User: The target is sirohydrochlorin chelatase from Phycicoccus: MTAAHALVLVAHGTRSPIGRARVRELVDGVRMLAPHRRVLLAHVDVEEPRVGDLLAHEGESADVVPLFLSAGVHVRQDVLDAARDVHGARVLEHLGMRPVITDLLVEAAQTLRGSGPVVLASAGSSNDRARAEVQALGERLAERLGREVMVGFVGGPGPSVEAAIATASAAEGIVTHLLAPGLFADLVAKHAGAQGIPVTAPLLDTDHGRAAVARDIVAHVAAAV

The starting binder is a nanobody, numbered sequentially along its chain: QVKLQESGGGLVQPGESLTLSCAVSVRGLNILALGWYRQAPGKQREMVASIWVDGSIDYLDSVKGRFTVSRDNTKNTVKLQMNSLKPEDTAIYYCNALAMDDGGERDYWGQGTQVTVSS

Backbone model:
């Protein structure tokens, strides 16, 4: 790890002011834990700077960490395309593949009472591989919890959150598979409210979640040297 | 895919009205919001009005009460009724769709239509 290498955190981007704030708080946490790194925030869409523009401006090698809970081919390709134009740019594994995410979801699910089914509610994707990643996460979560876990998506193909609740036939709560508050989190909470069941907070909406993710990012980057 | 095509721009006098229309074609994606942005020369693009999937509507403060956004789901159009137009409303107006893709939000844009209010 050198002082010349940028650490670029790439968020998807959102119009939600509170979602933007939670991501920036995560970035600040990473800066506090890695004070000798130049830590930058970039976005795939919706917000500036865009990852392509930021990496082109840097002109040197960078460690690139995608802040995605799941990554379809298109989103990953956007990041890979941007990094390809920068010699020495290195794209690390996205957050969704990291054990810290599974651990945080298990902890959140343990706040839900009972031993019956829960729904893992995810944003969704048009990409089959991204949806399969979430289904596999649901299976890991079920194994760790000893509870049935049904996966549902806010949007796109695959079972909706409503369908997952119906399939669970007595869902006892919803585990939110989202990084930040915003429209998707509001829709998940609305589904939970309609059924009178509890719902967990987005992962970055707690101090604990932000701190855990920030520590994982710094450890991940340090180990990848 | 999402295709957006604007119409209705033009040159008007202060105090006059104009209606912008956008034909929306969507295949394979969930639309989370539809609306209008604008960009004046030398300025950043700013939201003017958005209709969210839950039915809520957001307006830029400076147009609130003068502009009305509406959506016709049967004709797949979104319209912006602009009343009491002022020279500071002069801009290129873009139809916008916010869609869900790859676990997050993605913007789609029309080509834009010019609105000019004489001073």
């Amino acid at each position: 790890m050198t002082a010349a290498h940028a650490l670029v955190l790439v968020a998807h981007g959102t119009r939600s002011p509170i979602g933007r704030a939670r991501v920036r708080e995560l970035v600040d946490g990473v800066r506090m834990l890695a004070p000798h790194r130049r830590v930058l925030l970039a976005h795939v869409d919706v917000e500036e700077p865009r990852v392509g523009d930021l990496l082109a401006h840097e002109g040197e090698s960078a460690d690139v960490v995608p802040l995605f809970l799941s990554a379809g081919v298109h989103v990953r390709q956007d990041v890979l395309d941007a990094a390809r134009d920068v010699h020495g740019a290195r794209v690390l594994e996205h957050l969704g593949m990291r054990p810290v995410i599974t651990d945080l979801l298990v902890e959140a699910a343990q706040t839900l009472r009972g031993s019956g089914p829960v729904v893992l509610a995810s944003a969704g994707s048009s990409n089959d591989r991204a949806r399969a990643e979430v289904q596999a996460l649901g299976e890991r979560l079920a194994e760790r919890l000893g509870r049935e876990v049904m996966v549902g998506f806010v949007g796109g193909p695959g079972p909706s959150v409503e369908a997952a609740i119906a399939t669970a036939s007595a869902a006892e709560g919803i585990v939110t598979h989202l990084l930040a508050p915003g429209l998707f989190a509001d829709l998940v909470a609305k589904h939970a409210g309609a059924q009178g069941i509890p719902v967990t907070a987005p992962l970055l909406d707690t101090d604990h979640g932000r701190a855990a993710v920030a520590r994982d990012i710094v450890a991940h980057v340090a180990a990848a040297v | 895919q999402v295709k957006l095509q604007e119409s209705g721009g033009g040159l008007v006098q202060p105090g006059e009205s104009l209606t912008l229309s956008c034909a929306v074609s969507v295949r394979g994606l969930n639309i989370l919001a539809l609306g209008w942005y604008r960009q004046a020369p030398g300025k950043q693009r700013e939201m003017v009005a958005s209709i969210w999937v839950d039915g809520s509507i957001d307006y830029l403060d400076s147009v609130k009460g003068r502009f009305t956004v509406s959506r016709d789901n049967t004709k797949n159009t979104v319209k912006l009724q602009m009343n009491s137009l002022k020279p500071e409303d002069t801009a290129i107006y873009y139809c916008n769709a916010l869609a869900m893709d790859d676990g997050g939000e993605r913007d789609y844009w029309g080509q834009g239509t010019q609105v000019t209010v004489s001073s």

Expert: All structures and binding effects here are model predictions, so experiments might show something different.

User: The binder's Met100, in CDR3, rests against the target's Ala123, Gly124, Gly155 and Phe184. How does binding shift, if at all, with Met100Thr?

Expert: It is predicted to shift downward, so the starting design remains the running best. The mutant cannot be placed reliably on the target. Short, branched threonine probably cannot reach across the surface that methionine covers.

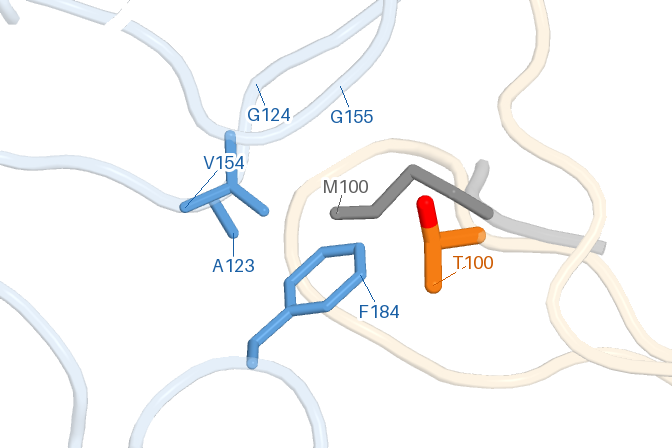
Met100Thr is shown near target Ala123, Gly124, Gly155 and Phe184, with the old side chain gray, the new one orange and target residues blue. Here and below, any dashes link polar atoms that lie close in one sampled model; a bond that most other predictions lack is treated as absent in the text.

User: Next to that methionine, the binder's Asp101 hydrogen-bonds to target Ser126. Is Met100Phe with Asp101Tyr a stronger binder, a weaker one or no different?

Expert: About the same in predicted binding, so neither change is kept. Phe100 retains methionine's partners and adds target Ser125 and Gly156, while Tyr101 lies against target His74 and hydrogen-bonds to it. Both changes could be neutral, or one could offset the other.

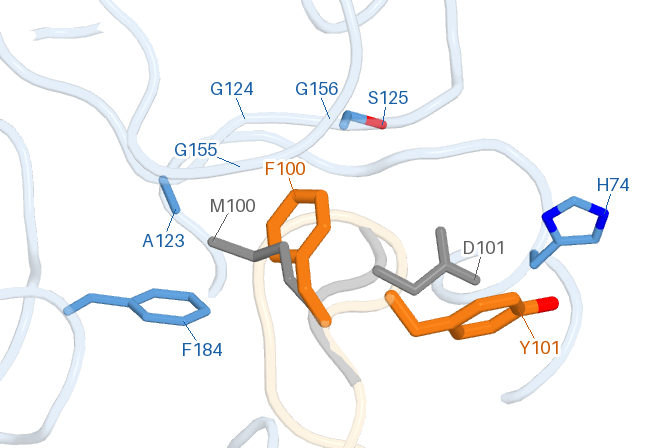
Met100Phe and Asp101Tyr are shown with target His74, Ser125, Gly155, Gly156 and Phe184.

User: In CDR2, the binder's Trp52 touches target Arg15 and Leu183. True or false: Trp52Tyr would boost affinity.

Expert: True, predicted affinity goes up, and this mutant becomes the running best. Tyr52 hydrogen-bonds to target Arg15. Elsewhere, binder Val53 gains contact with target Leu187, and binder Glu105 loses a backbone hydrogen bond to target His12. The smaller ring may let CDR2 settle closer while offering the arginine a polar partner.

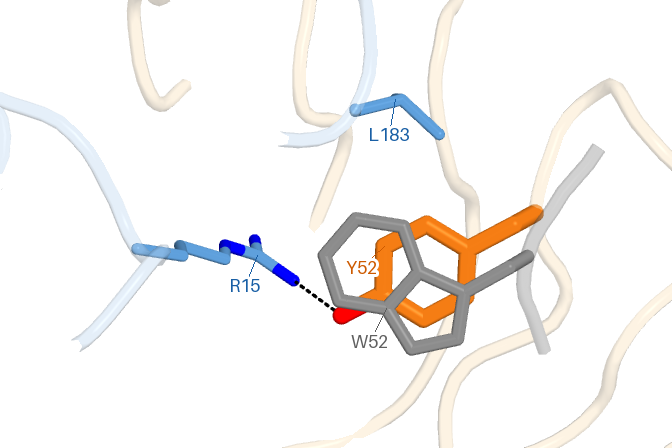
Trp52Tyr is shown beside target Arg15 and Leu183.

User: In CDR3, binder Leu98 leans on target Arg15. Binder Asp102 sits against target Gly72, His74 and Val75, hydrogen-bonding to the backbone of the latter two and to Ser125. Summarise the consequence of Leu98Trp with Asp102His.

Expert: Greatly reduced binding is predicted, and both changes are dropped. No dependable arrangement of the complex emerges. Tryptophan may crowd the arginine, and histidine may disrupt the aspartate's hydrogen bonds, but their effects cannot be separated here.

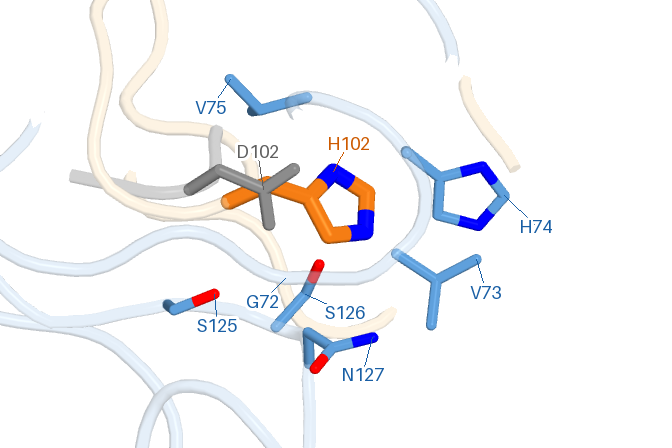
Asp102His is shown among target Gly72, His74, Val75 and Ser125.

User: The binder's Gly28, in CDR1, grazes target Ser126, and its Gly104, in CDR3, grazes target His12 and Phe184. Label Gly28Asn with Gly104Phe as gain, loss or neutral.

Expert: A large predicted loss, so the running best stands. The mutant's placement is too uncertain to describe contacts. Glycine fits tight spaces and permits unusual backbone turns, and either change might take that away.

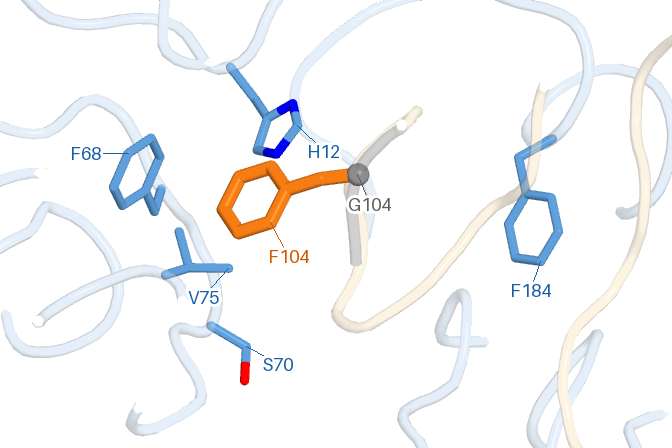
Gly104Phe is shown with target His12, Phe68, Ser70, Val75 and Phe184.

User: The binder's Arg106, in CDR3, lies against target Asp45 and forms a salt bridge with Asp78. What's the verdict on Arg106Gln?

Expert: Unfavourable, with weaker predicted binding, and it is not kept. Gln106 only brushes target Asp45, Val46 and Val75, although binder Asp101 regains a hydrogen bond to target Ser126. The likely cost is the loss of a positive charge beside two acidic residues.

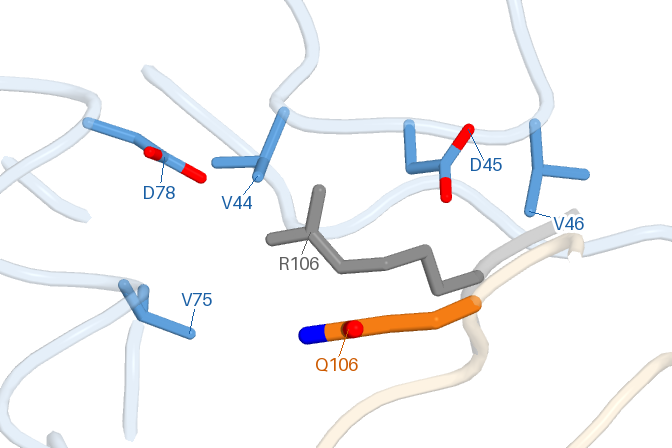
Arg106Gln is shown near target Asp45, Val46, Val75 and Asp78.

User: Back at binder Gly104, which lightly touches target His12 and Phe184, how does binding shift with Gly104Asp alone?

Expert: It shifts sharply downward in the prediction, and glycine stays. There is no trustworthy bound structure to inspect. Burying a charge could hurt, but a need for glycine's small size or flexibility would also fit the mutant containing Phe104.

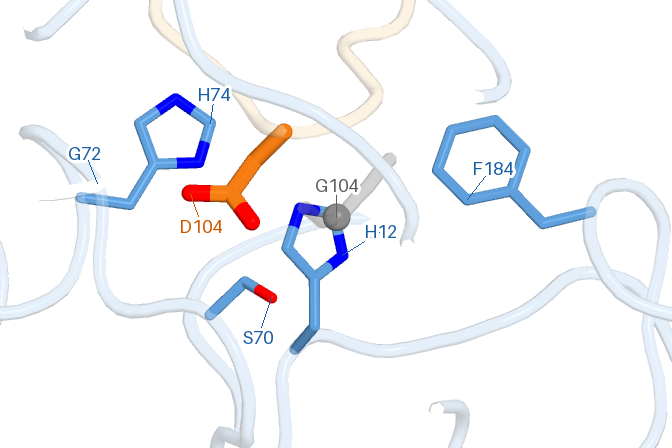
Gly104Asp is shown with target His12, Ser70, Gly72, His74 and Phe184.

User: The binder's Glu105, in CDR3, touches target Thr14 and hydrogen-bonds to it and to the Arg15 backbone, while binder Arg106 pairs with target Asp78. Sort Glu105Asn with Arg106Tyr as stronger, weaker or unchanged.

Expert: A much weaker binder is predicted, so neither change carries forward. The model cannot settle on how it sits. Losing arginine probably contributes, as it hurts in Arg106Gln, and the shorter asparagine may fail to reach glutamate's partners.

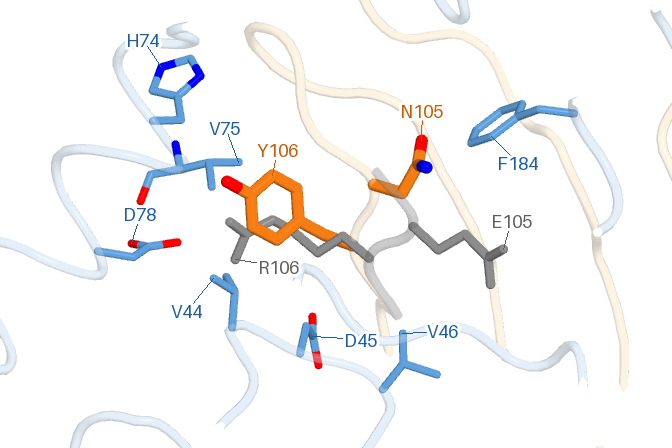
Glu105Asn and Arg106Tyr are laid onto the earlier design's pose, near target Asp45, His74, Asp78 and Phe184.

User: The binder's Asp54, in CDR2, just reaches target Lys190, and its Asp101 now only skims target His74 and Val75. True or false: Asp54Thr with Asp101Tyr would boost affinity.

Expert: True, predicted affinity rises greatly, and both join Tyr52 in the running best. Thr54 meets target Leu187. Tyr101 nestles against target Val44, His74 and Val75 and hydrogen-bonds to Asp78, while binder Asp107 loses a backbone hydrogen bond to target Asp45. Replacing loosely engaged charges with side chains that pack plausibly helps. Neither change can take sole credit, especially as Tyr101 gives no net gain alongside Phe100.

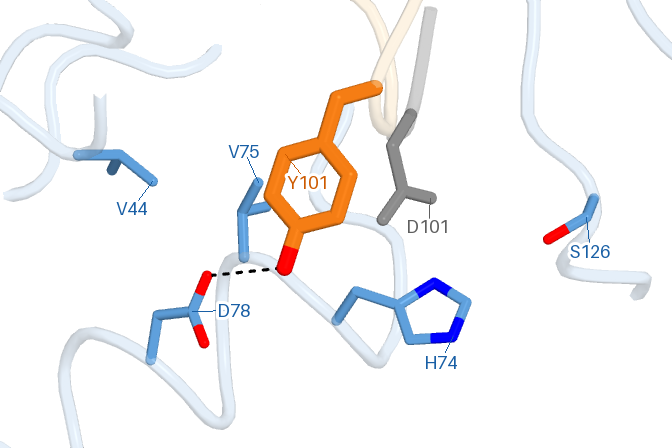
Asp101Tyr is shown with target Val44, His74, Val75, Asp78 and Ser126.

User: The binder's Val53, in CDR2, rests on target Leu187. Summarise the consequence of Val53Ile.

Expert: Essentially unaltered binding is predicted, so valine stays. Ile53 touches the same leucine, and its extra carbon apparently finds little more to cover.

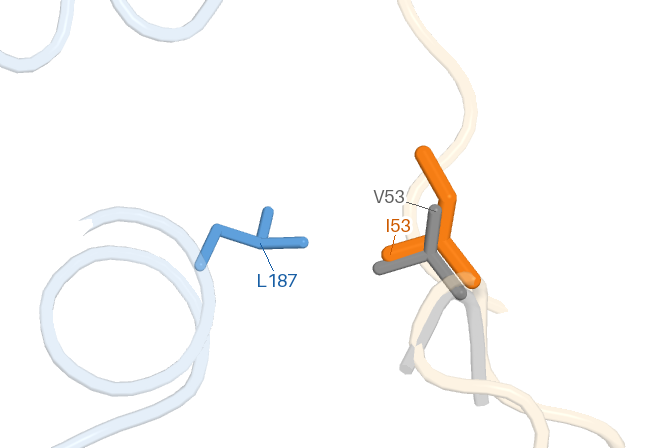
Val53Ile is shown beside target Leu187.

User: In CDR1, binder Asn30 touches target Gly155 and hydrogen-bonds to the Gly156 backbone. Is Asn30Phe a gain, a loss or neutral?

Expert: A predicted gain, making this the running best. Phe30 covers target Val154, Gly155 and Leu187. The asparagine's hydrogen bond goes, as does one between binder Ser50 and target Arg15, but burying this nonpolar patch seems to outweigh both.

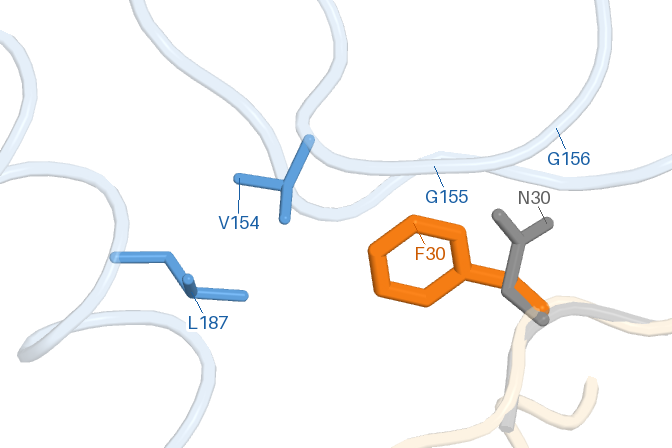
Asn30Phe is shown with target Val154, Gly155, Gly156 and Leu187.

User: Binder Asp102 still hydrogen-bonds to target Ser125 and the backbone of His74 and Val75. What's the verdict on Asp102Val?

Expert: Very unfavourable, with far weaker predicted binding, so aspartate stays. Val102 touches target Ala71 and Val75 and makes a backbone hydrogen bond to His12, while binder Tyr101 loses contact with target Val44. Valine's side chain cannot accept hydrogen bonds. Together with the His102 mutant, this suggests that the site favours a compact carboxylate.

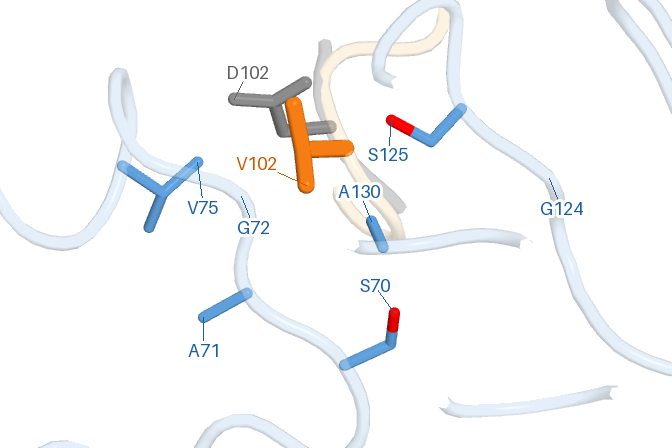
Asp102Val is shown among target Ala71, Gly72, Val75 and Ser125.

User: Binder Glu105 holds target Thr14 and the Arg15 backbone through hydrogen bonds. Which way, if any, does Glu105Tyr shift binding?

Expert: Downward, by prediction, and it is set aside. Tyr105 touches target Thr14, Leu183 and Phe184, hydrogen-bonding to the backbone of the latter two. However, binder Phe30 loses target Val154, and binder Tyr101 loses target Val44. The new contacts apparently do not repay the lost glutamate bonds and the disturbed packing elsewhere.

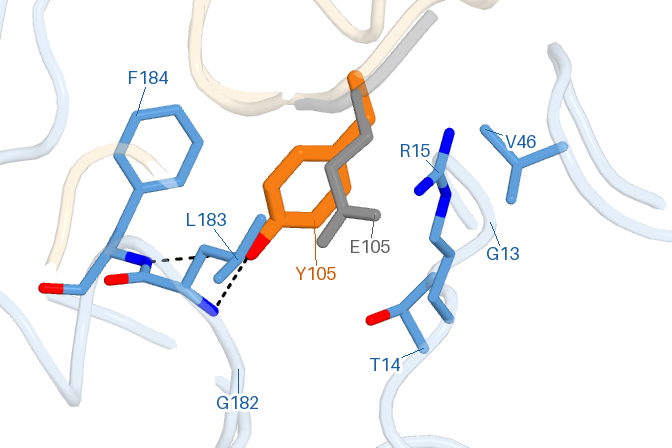
Glu105Tyr is shown with target Thr14, Arg15, Leu183 and Phe184.

User: In the current running best, Met100 contacts target Gly124, Gly155 and Phe184. Does Met100Thr in this setting sort as stronger, weaker or unchanged?

Expert: Weaker in the prediction again, so methionine stays. Thr100 keeps only target Phe184. Binder Phe30 also loses target Val154, and binder Leu32 loses target Leu183, suggesting that the longer side chain helps seat CDR1 too.

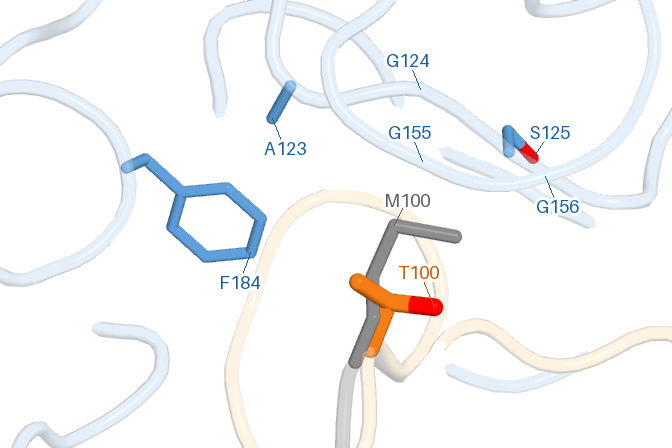
Met100Thr is shown near target Gly124, Ser125, Gly155 and Phe184.

User: Binder Phe30 covers target Val154, Gly155 and Leu187, and binder Met100 spans target Gly124, Gly155 and Phe184. True or false: Phe30Tyr with Met100Glu would boost affinity.

Expert: False; predicted affinity goes down, and neither is kept. Tyr30 retains only target Gly155, and Glu100 only target Phe184. Added polarity probably suits this largely nonpolar surface poorly, though either change could be responsible.

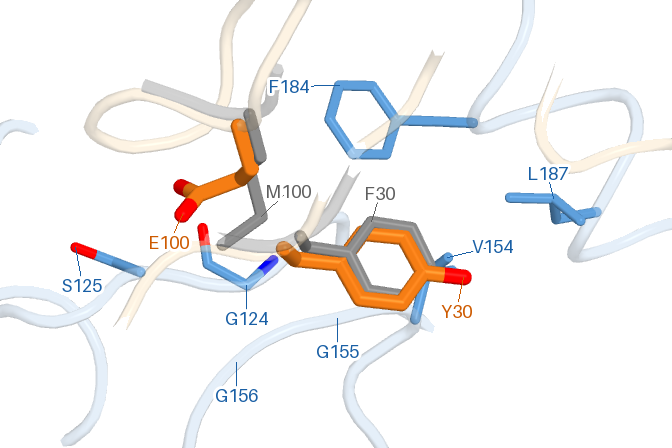
Phe30Tyr and Met100Glu are shown with target Gly124, Val154, Gly155, Phe184 and Leu187.

User: Which design ranks highest overall?

Expert: The one carrying Asn30Phe, Trp52Tyr, Asp54Thr and Asp101Tyr, predicted to bind far better than the start and with a confidently modelled interface: QVKLQESGGGLVQPGESLTLSCAVSVRGLFILALGWYRQAPGKQREMVASIYVTGSIDYLDSVKGRFTVSRDNTKNTVKLQMNSLKPEDTAIYYCNALAMYDGGERDYWGQGTQVTVSS

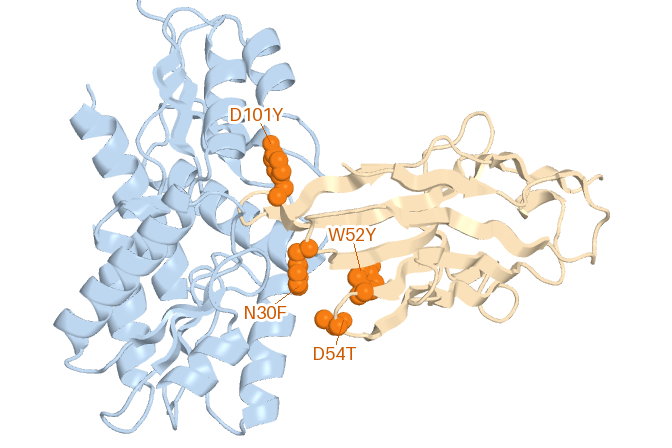
The whole final complex is shown with the target pale blue, the binder pale orange and the side chains that differ from the start as orange spheres.

User: What does this target want from a binder?

Expert: The predictions favour a CDR3 with well-placed polar anchors: Asp102 for target Ser125 and the His74 and Val75 backbone, Glu105 for target Thr14 and the Arg15 backbone, and positive Arg106 for target Asp45 and Asp78. Binder Tyr37, Asn96, Leu98 and Asp107 surround target Arg15, though none is tested alone.

They also favour covering the target's surface around Val154, Gly155, Leu183, Phe184 and Leu187 with aromatic Phe30 and long, nonpolar Met100. Tyrosine is preferred to tryptophan at binder position 52, where it ends up against target Leu183 without its earlier bond to Arg15. Binder Thr54 and Tyr101 are favoured as a pair over aspartates.

The changes to avoid, by these predictions, are a short or charged residue at binder position 100, a bulky or charged one in place of Gly104, and removal of the charged anchors at 102, 105 and 106, even when the replacement makes new contacts.